A helical protein surface that sets hydrophobic side chains beside acidic ones poses a double problem: a binder must cover the nonpolar patch while giving the neighboring carboxylates either water or a suitable partner. The target here, a DUF4325 domain-containing protein from Ignavibacteriales, presents such a surface to a 92-residue minibinder. All structures and binding outcomes described below come from computation rather than measurement.

Target sequence: MKLYIKDIVQDTYTNAAGFALLTVLKSHLTDGQSIILSFKDSAPTSSSFLNSSIGELLDDYGFNTFKKMIKFVDLSSTQSQVLKNYFQACDCKS

Starting binder: SEDDDEEDDDALPEERRNRRYKMLFEVVSEVRGMYKKYGKKNVPAKDRLMVFLIVARLKKIYRRLKRKLKKNASKLSKLQKKLIKEIKKLLN

A model of the two together, with the target as the first chain:
Amino acid sequence: MKLYIKDIVQDTYTNAAGFALLTVLKSHLTDGQSIILSFKDSAPTSSSFLNSSIGELLDDYGFNTFKKMIKFVDLSSTQSQVLKNYFQACDCKS
Amino acid sequence: SEDDDEEDDDALPEERRNRRYKMLFEVVSEVRGMYKKYGKKNVPAKDRLMVFLIVARLKKIYRRLKRKLKKNASKLSKLQKKLIKEIKKLLN
């Protein structure tokens, strides 16, 4: 299933927006669908937005399962670095 | 059995659990602020889908926590009990 962040949320910086995105992602994941999440035409994401969306999925599914089920596309170099740093921070606790 | 393995928040490291609850309280506060500004029935059209999605998930969390409270109140943290109250205020 290909989803565009710009079609789901009004911003990429608030907890509320990320939580709304989470709701959509979990509905597809609980149906057993893998997701292609496009960042096309979306602003860079804040830590608040990532915590309420991606962070919640990582907590619920674990990183290995998350990686199998969700692919990110249409990332700018800035957004790619933001996500890389975010995943590294989440993974460093082991 | 499954009560000992409640995975939602109790399985998380303390830091992650605290961050989750901070996030949840802020989400509730953001929606309450919107309801106070516009009224529940007058949320701007552009925000209605987002609000619907948020409230739908908060209701699921609320129902799950209420069931846990009824089954085993000693397993609920103070944060979980506070969240139940805050979501109830939002839904009223």
């Amino acid at each position: 299933m290909k989803l565009y962040i710009k079609d789901i949320v009004q911003d990429t910086y608030t907890n509320a927006a990320g939580f709304a995105l989470l709701t959509v992602l979990k509905s597809h994941l609980t149906d057993g669908q893998s997701i292609i999440l496009s960042f096309k035409d979306s602003a860079p994401t804040s830590s608040s937005f990532l915590n309420s969306s991606i962070g919640e999925l990582l907590d619920d599914y674990g990183f290995n399962t998350f990686k199998k089920m969700i692919k990110f596309v249409d990332l700018s170099s800035t957004q790619s670095q933001v996500l890389k740093n975010y995943f590294q921070a989440c993974d460093c606790k082991s | 059995s499954e009560d000992d393995d409640e995975e939602d928040d109790d399985a998380l490291p303390e830091e992650r659990r605290n961050r989750r609850y901070k996030m949840l309280f802020e989400v509730v506060s953001e929606v309450r602020g919107m309801y106070k500004k516009y009224g529940k029935k007058n949320v701007p059209a552009k925000d209605r889908l987002m609000v619907f999605l948020i409230v739908a998930r908060l209701k699921k969390i609320y129902r799950r926590l209420k069931r846990k409270l009824k089954k085993n109140a000693s397993k609920l943290s103070k944060l979980q009990k506070k969240l139940i109250k805050e979501i109830k205020k939002l839904l009223n």

In the starting model, two binder helices cover the target's Ala16, Phe19 and Ala20, while the binder's Arg16 and Arg20 form salt bridges with an acidic cluster made of the target's Glu56, Asp59 and Asp60. Substitutions are always in the binder, and each mutant is compared with the parent sequence, the best design up to that point.

The first mutant has glutamate in place of Ala11, a loop residue with no steady contact, and alanine in place of Met50, which lies against the target's Ala17 and Ala20 from the second helix. It ranks worse. Glu11 makes no steady contact, and Ala50 only grazes the target's Ile8 and Ala20. Losing methionine's reach over the small alanines is the likely cost, although the substitutions are not separated.

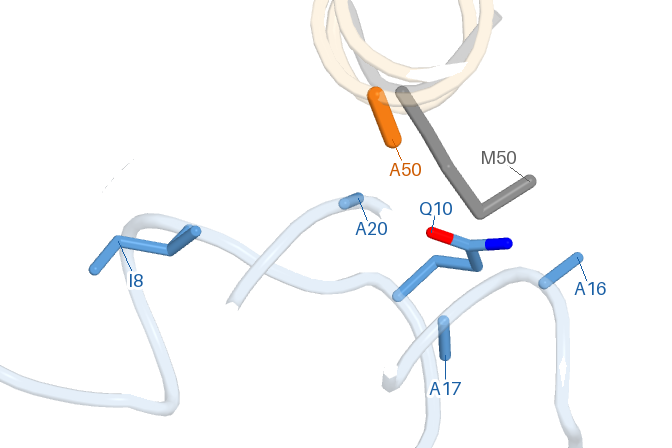
Alanine in place of Met50 near target Ile8, Ala17 and Ala20, with the old side chain gray, the new one orange and target residues blue. Throughout, dashed lines are the polar contacts of just the one model drawn; a bond that most other predictions lack is treated as absent in the text.

Next, serine replaces Arg19, which rests on the target's Asn51 from the first helix, and leucine replaces Ile61, which brushes the target's Phe19. Predicted affinity falls sharply. No reliable pose emerges, so neither substitution can be singled out.

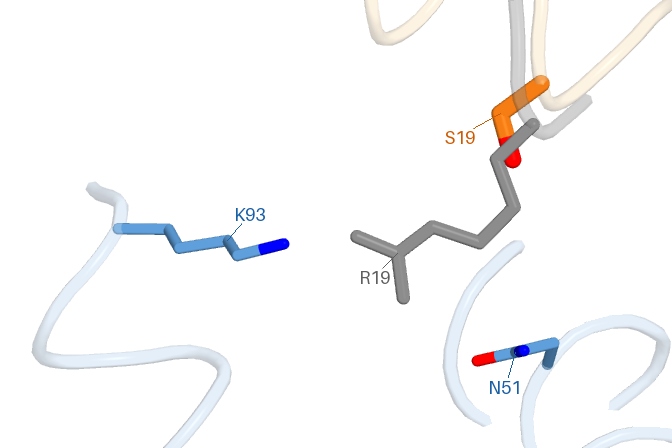
Serine in place of Arg19, with target Asn51 and Lys93.

Consider isoleucine in place of Ala56, a second-helix residue with no steady contact. The modelled interface improves. Ile56 just reaches the target's Thr23, and its larger nonpolar side chain probably extends the covered surface. This mutant becomes the parent sequence.

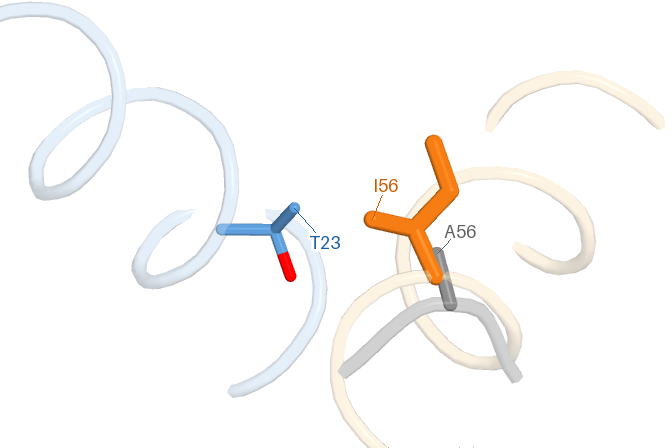
Isoleucine in place of Ala56, with target Thr23.

Valine now replaces both Arg16, the salt-bridge partner of the target's Asp59, and Ile54, which covers the target's Ala16, Phe19 and Ala20. The mutant is a much poorer predicted binder and cannot be placed with confidence. One substitution removes a charge and the other a single carbon, but their effects are confounded.

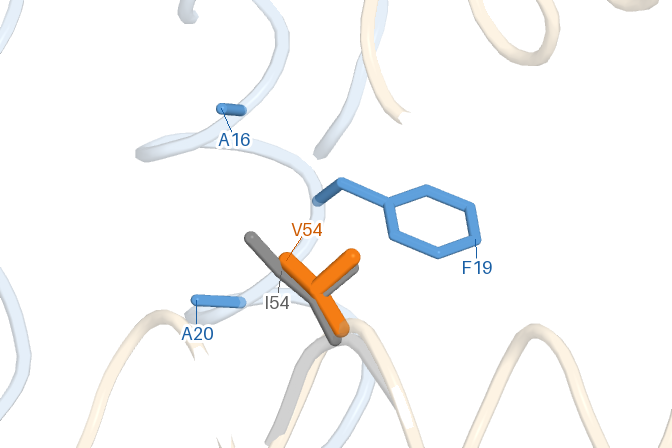
Valine in place of Ile54, overlaid on the parent pose, with target Ala16, Phe19 and Ala20.

Another mutant has lysine in place of Arg19, glutamine in place of Glu26, glutamate in place of Asp47 and alanine in place of Arg57. In the parent, Arg19 and Asp47 graze the target's Asn51 and Gln10 respectively, Glu26 hydrogen-bonds to its Asn15, and Arg57 lies against its Phe19, Leu22 and Lys26. The mutant ranks far worse. The binder shifts, none of the new residues holds a steady contact, and the Arg16 salt bridge is lost. The cause cannot be assigned to one substitution.

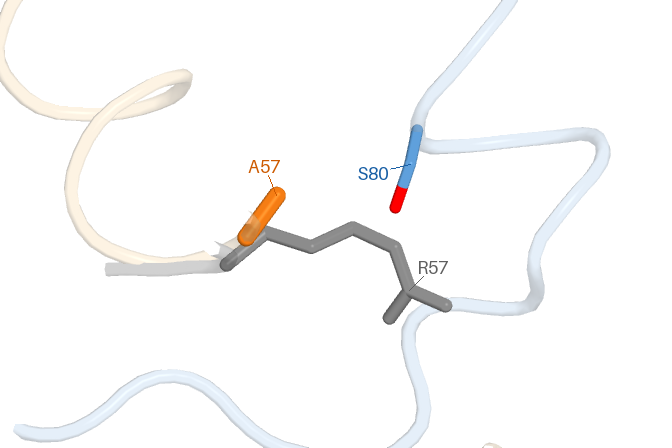
Alanine in place of Arg57, with the old binder overlaid on the new pose and target Ser80 drawn.

Tryptophan in place of Arg19 puts a large ring where the parent lightly touches the target's Asn51. The modelled interface deteriorates greatly, even though Trp19 settles against the target's Asn51 and Ser52. Added contact evidently does not replace what arginine supplies, perhaps its charge and shape together.

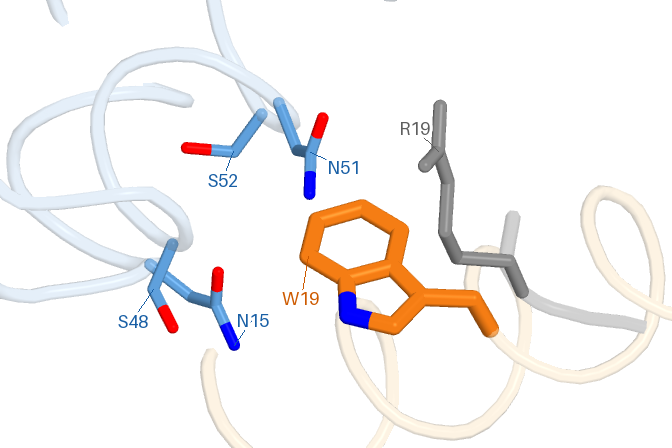
Tryptophan in place of Arg19, with target Asn15, Ser48, Asn51 and Ser52.

Glutamate in place of Arg19 reverses the charge beside the same target asparagine. Predicted affinity falls steeply, and no dependable pose is found. A carboxylate may be unwelcome on this acidic target face, but arginine's slight contact does not explain so large an effect.

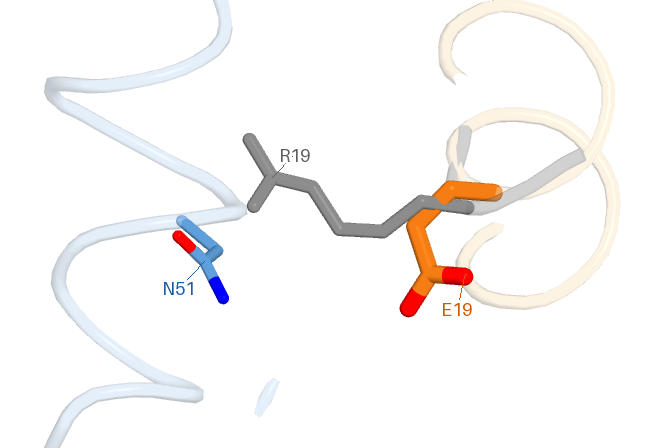
Glutamate in place of Arg19, overlaid on the parent pose, with target Asn51.

Glutamate again replaces Arg19, now with serine in place of Asp5, a loop residue without steady contacts. This mutant also ranks far worse. The pose shifts and neither new residue engages the target, so removing an acid from the loop does not compensate.

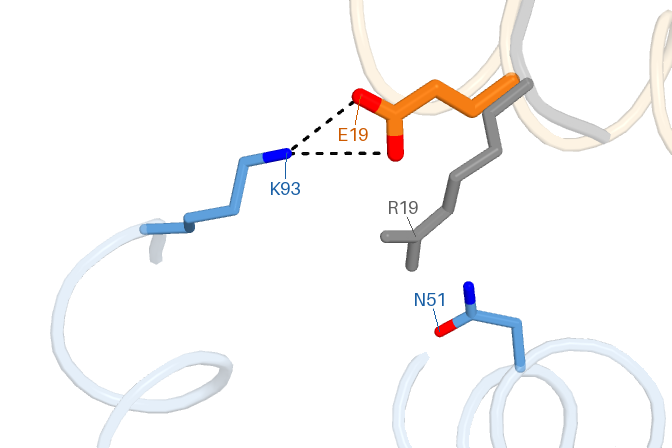
Glutamate in place of Arg19, with target Asn51 and Lys93.

Met23, on the first helix, nestles among the target's Asn15, Phe19, Ser52 and Glu56. With alanine in its place, the design is a far poorer predicted binder. Ala23 merely skims Asn15 and Ser52, suggesting that a long, flexible side chain is needed to fill this hollow.

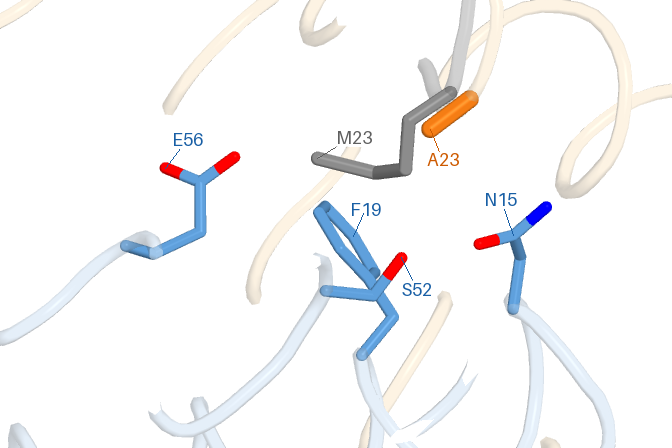
Alanine in place of Met23, with target Asn15, Phe19, Ser52 and Glu56.

Tryptophan in place of Met23 is then combined with glutamine in place of Arg20 and arginine in place of both Lys46 and Ile56. Besides the hollow, this affects Arg20's salt bridges to the target's Glu56 and Asp60, Lys46's backbone hydrogen bond to its Gln10, and Ile56's light contact with its Thr23. Predicted affinity falls a long way, leaving no credible pose. Crowding and lost charge pairing are both plausible causes.

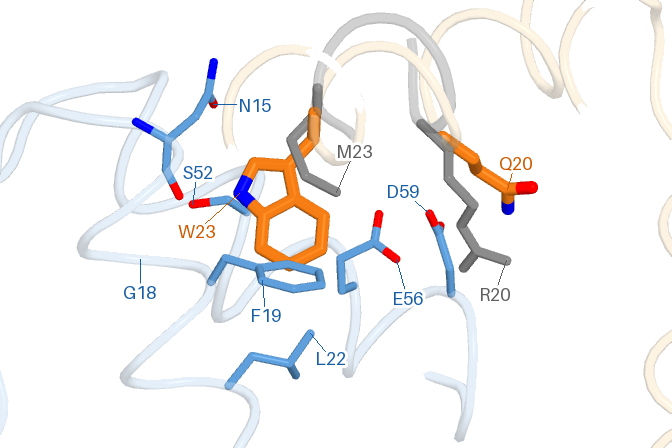
Tryptophan in place of Met23 and glutamine in place of Arg20, overlaid on the parent pose, with target Asn15, Phe19, Ser52, Glu56 and Asp59.

Arg57 contacts the target's Phe19 and Leu22 but also brings its positive charge close to the target's Lys26. Glutamine in its place ranks worse. Gln57 lies against Phe19 and Thr23 and no longer reaches Leu22. Relieving the apparent repulsion is therefore not sufficient in itself.

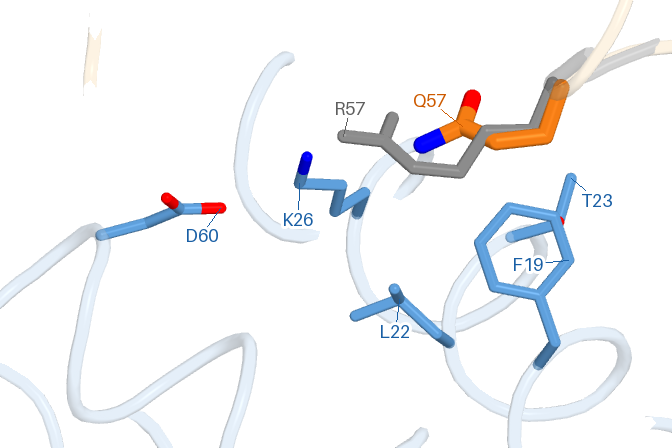
Glutamine in place of Arg57, with target Phe19, Leu22, Thr23 and Lys26.

The next mutant has isoleucine in place of Asp8, proline in place of Leu12, leucine in place of Arg19 and methionine in place of Leu24. Asp8 has no steady partner, while the others touch the target's Asp59, Asn51 and Phe19 respectively. The modelled interface deteriorates severely, and the pose becomes uncertain. The loss of Arg19 is a suspect, given the earlier single substitutions, but is not isolated here.

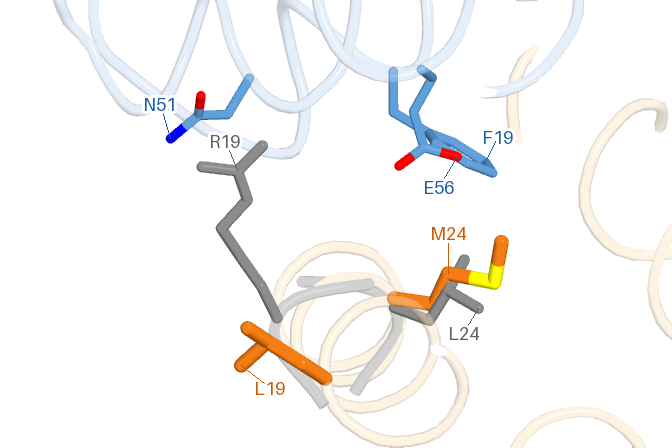
Leucine in place of Arg19 and methionine in place of Leu24, overlaid on the parent pose, with target Phe19, Asn51 and Glu56.

Leucine in place of Lys46 alters a second-helix residue whose backbone hydrogen-bonds to the target's Gln10. The mutant ranks far worse and has no trustworthy pose. Leucine offers the same backbone, so that contact does not explain the result; the lysine's charge or polarity may matter.

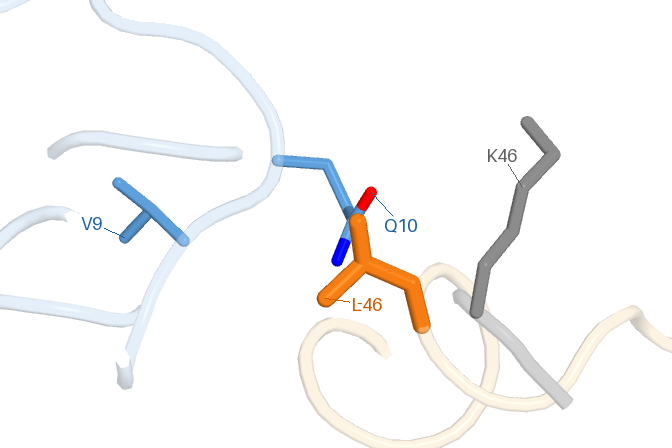
Leucine in place of Lys46, overlaid on the parent pose, with target Val9 and Gln10.

Glycine in place of Arg57 removes the side chain beside the target's Phe19, Leu22 and Lys26. With it come aspartate in place of Glu2, alanine in place of Glu7 and lysine in place of Tyr62, all at positions without steady contacts. Predicted affinity rises, and this becomes the parent sequence. Gly57 only brushes the target's Phe19 and Thr23, but the binder's Arg16, Val27 and Met50 gain packing against the target's Asp59, Ala16 and Val9 respectively. The helices may be seating more closely, though glycine cannot be credited alone.

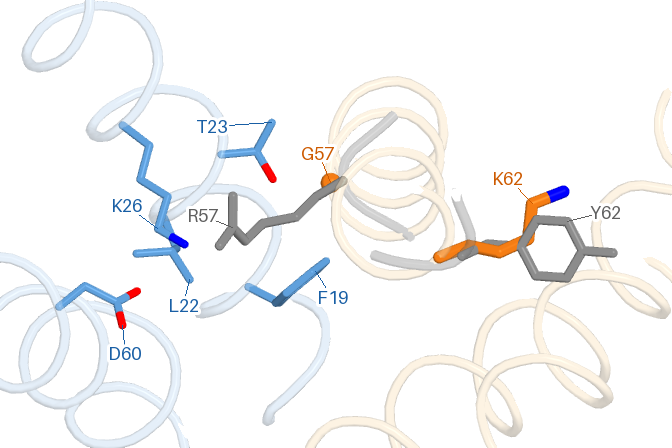
Glycine in place of Arg57 and lysine in place of Tyr62, with target Phe19, Leu22, Thr23 and Lys26.

Valine in place of Ile54, over the target's Ala16, Phe19 and Ala20, is now paired with arginine in place of Lys71, which has no steady contact. The result is a better predicted binder, and both substitutions enter the parent sequence. Val54 keeps isoleucine's partners, and Arg71 stays off the interface. The binder's Glu30 gains a hydrogen bond to the backbone of the target's Asn15, and its Leu49 reaches the target's Ile8. Since valine is tolerated here, the earlier double-valine result may reflect the loss of Arg16, although the parents differ.

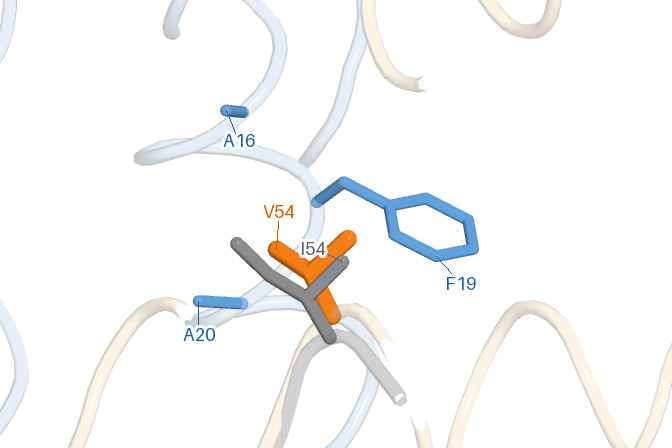
Valine in place of Ile54, with target Ala16, Phe19 and Ala20.

Lysine then replaces Leu69, a second-helix residue with no steady target contact. The mutant ranks worse. Lys69 also stays clear of the target, yet the binder's Leu12, Leu49 and Met50 lose contacts, while Lys46 regains its backbone hydrogen bond. The effect appears indirect, possibly through the binder's own packing.

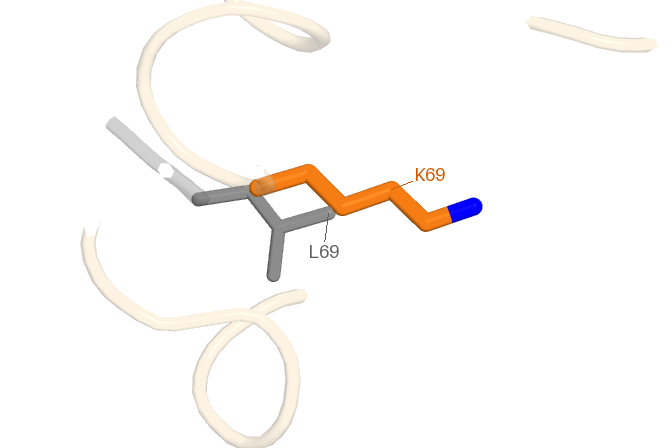
Lysine in place of Leu69, with no target residue near enough to draw.

Phenylalanine replaces both Leu24, which touches the target's Phe19, and Val54, which covers that ring and the alanines beside it. The modelled interface deteriorates. Phe24 still meets Phe19, but Phe54 retains only Ala16, and the binder's Val27 and Glu30 lose contacts around the target's Asn15. The added bulk probably holds the surfaces apart, though the substitutions are not tested separately.

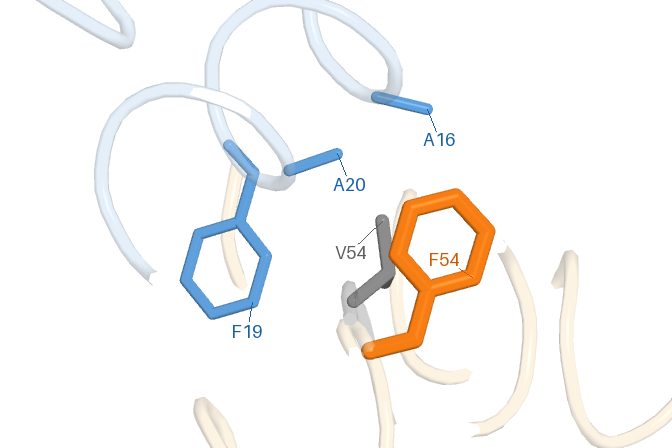
Phenylalanine in place of Val54, with target Ala16, Phe19 and Ala20.

A further mutant has phenylalanine in place of Met23, glutamine in place of Val27, proline in place of Gly57 and glutamate in place of Ile61. All the original residues touch the target's Phe19, Gly57 only lightly. Predicted affinity falls drastically, and no convincing pose remains. Polar groups beside the ring, a crowded hollow and a helix-breaking proline could each contribute.

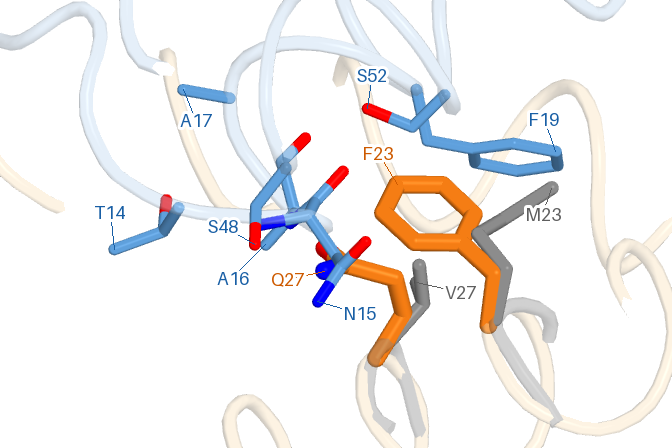
Phenylalanine in place of Met23 and glutamine in place of Val27, overlaid on the parent pose, with target Asn15, Ala16, Phe19 and Ser52.

The best design therefore carries Asp2, Ala7, Val54, Ile56, Gly57, Lys62 and Arg71. It ranks far better than the starting binder, and its interface is predicted with confidence.

Final binder: SDDDDEADDDALPEERRNRRYKMLFEVVSEVRGMYKKYGKKNVPAKDRLMVFLVVIGLKKIKRRLKRKLKRNASKLSKLQKKLIKEIKKLLN

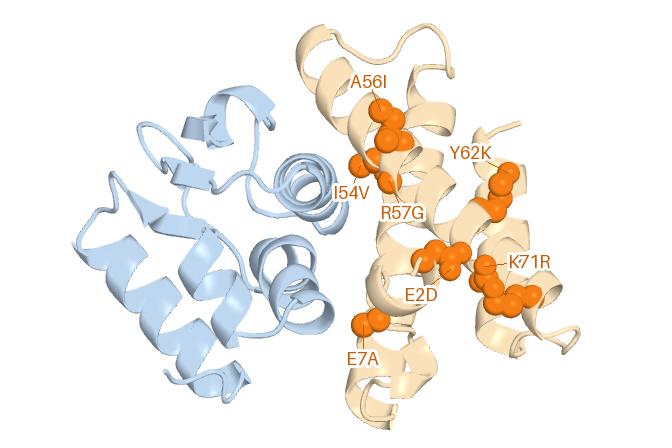
The final complex, with the target pale blue, the binder pale orange and side chains that differ from the start as orange spheres.

For this target, the predictions favor aliphatic side chains around its Phe19, supplied by the binder's Met23, Leu24, Val27, Val54, Leu58 and Ile61, with the full length of methionine at position 23. The binder's Leu49, Met50, Leu53 and Ile56 extend this cover from the target's Ile8 and Val9 to its Thr23 and Val24. At the polar margins, binder Arg16 and Arg20 pair with the acidic cluster, and Glu26 and Glu30 hydrogen-bond around the target's Asn15. Glycine suits binder position 57 in the combination tested, whereas glutamine alone does not.

The predictions also favor keeping the binder's Arg19, Lys46 and Leu69, although their contacts do not explain why. They argue against trimming its methionines to alanine and, less certainly because the substitutions come in groups, against giving up its salt bridges or crowding the target's Phe19 with aromatic or polar side chains.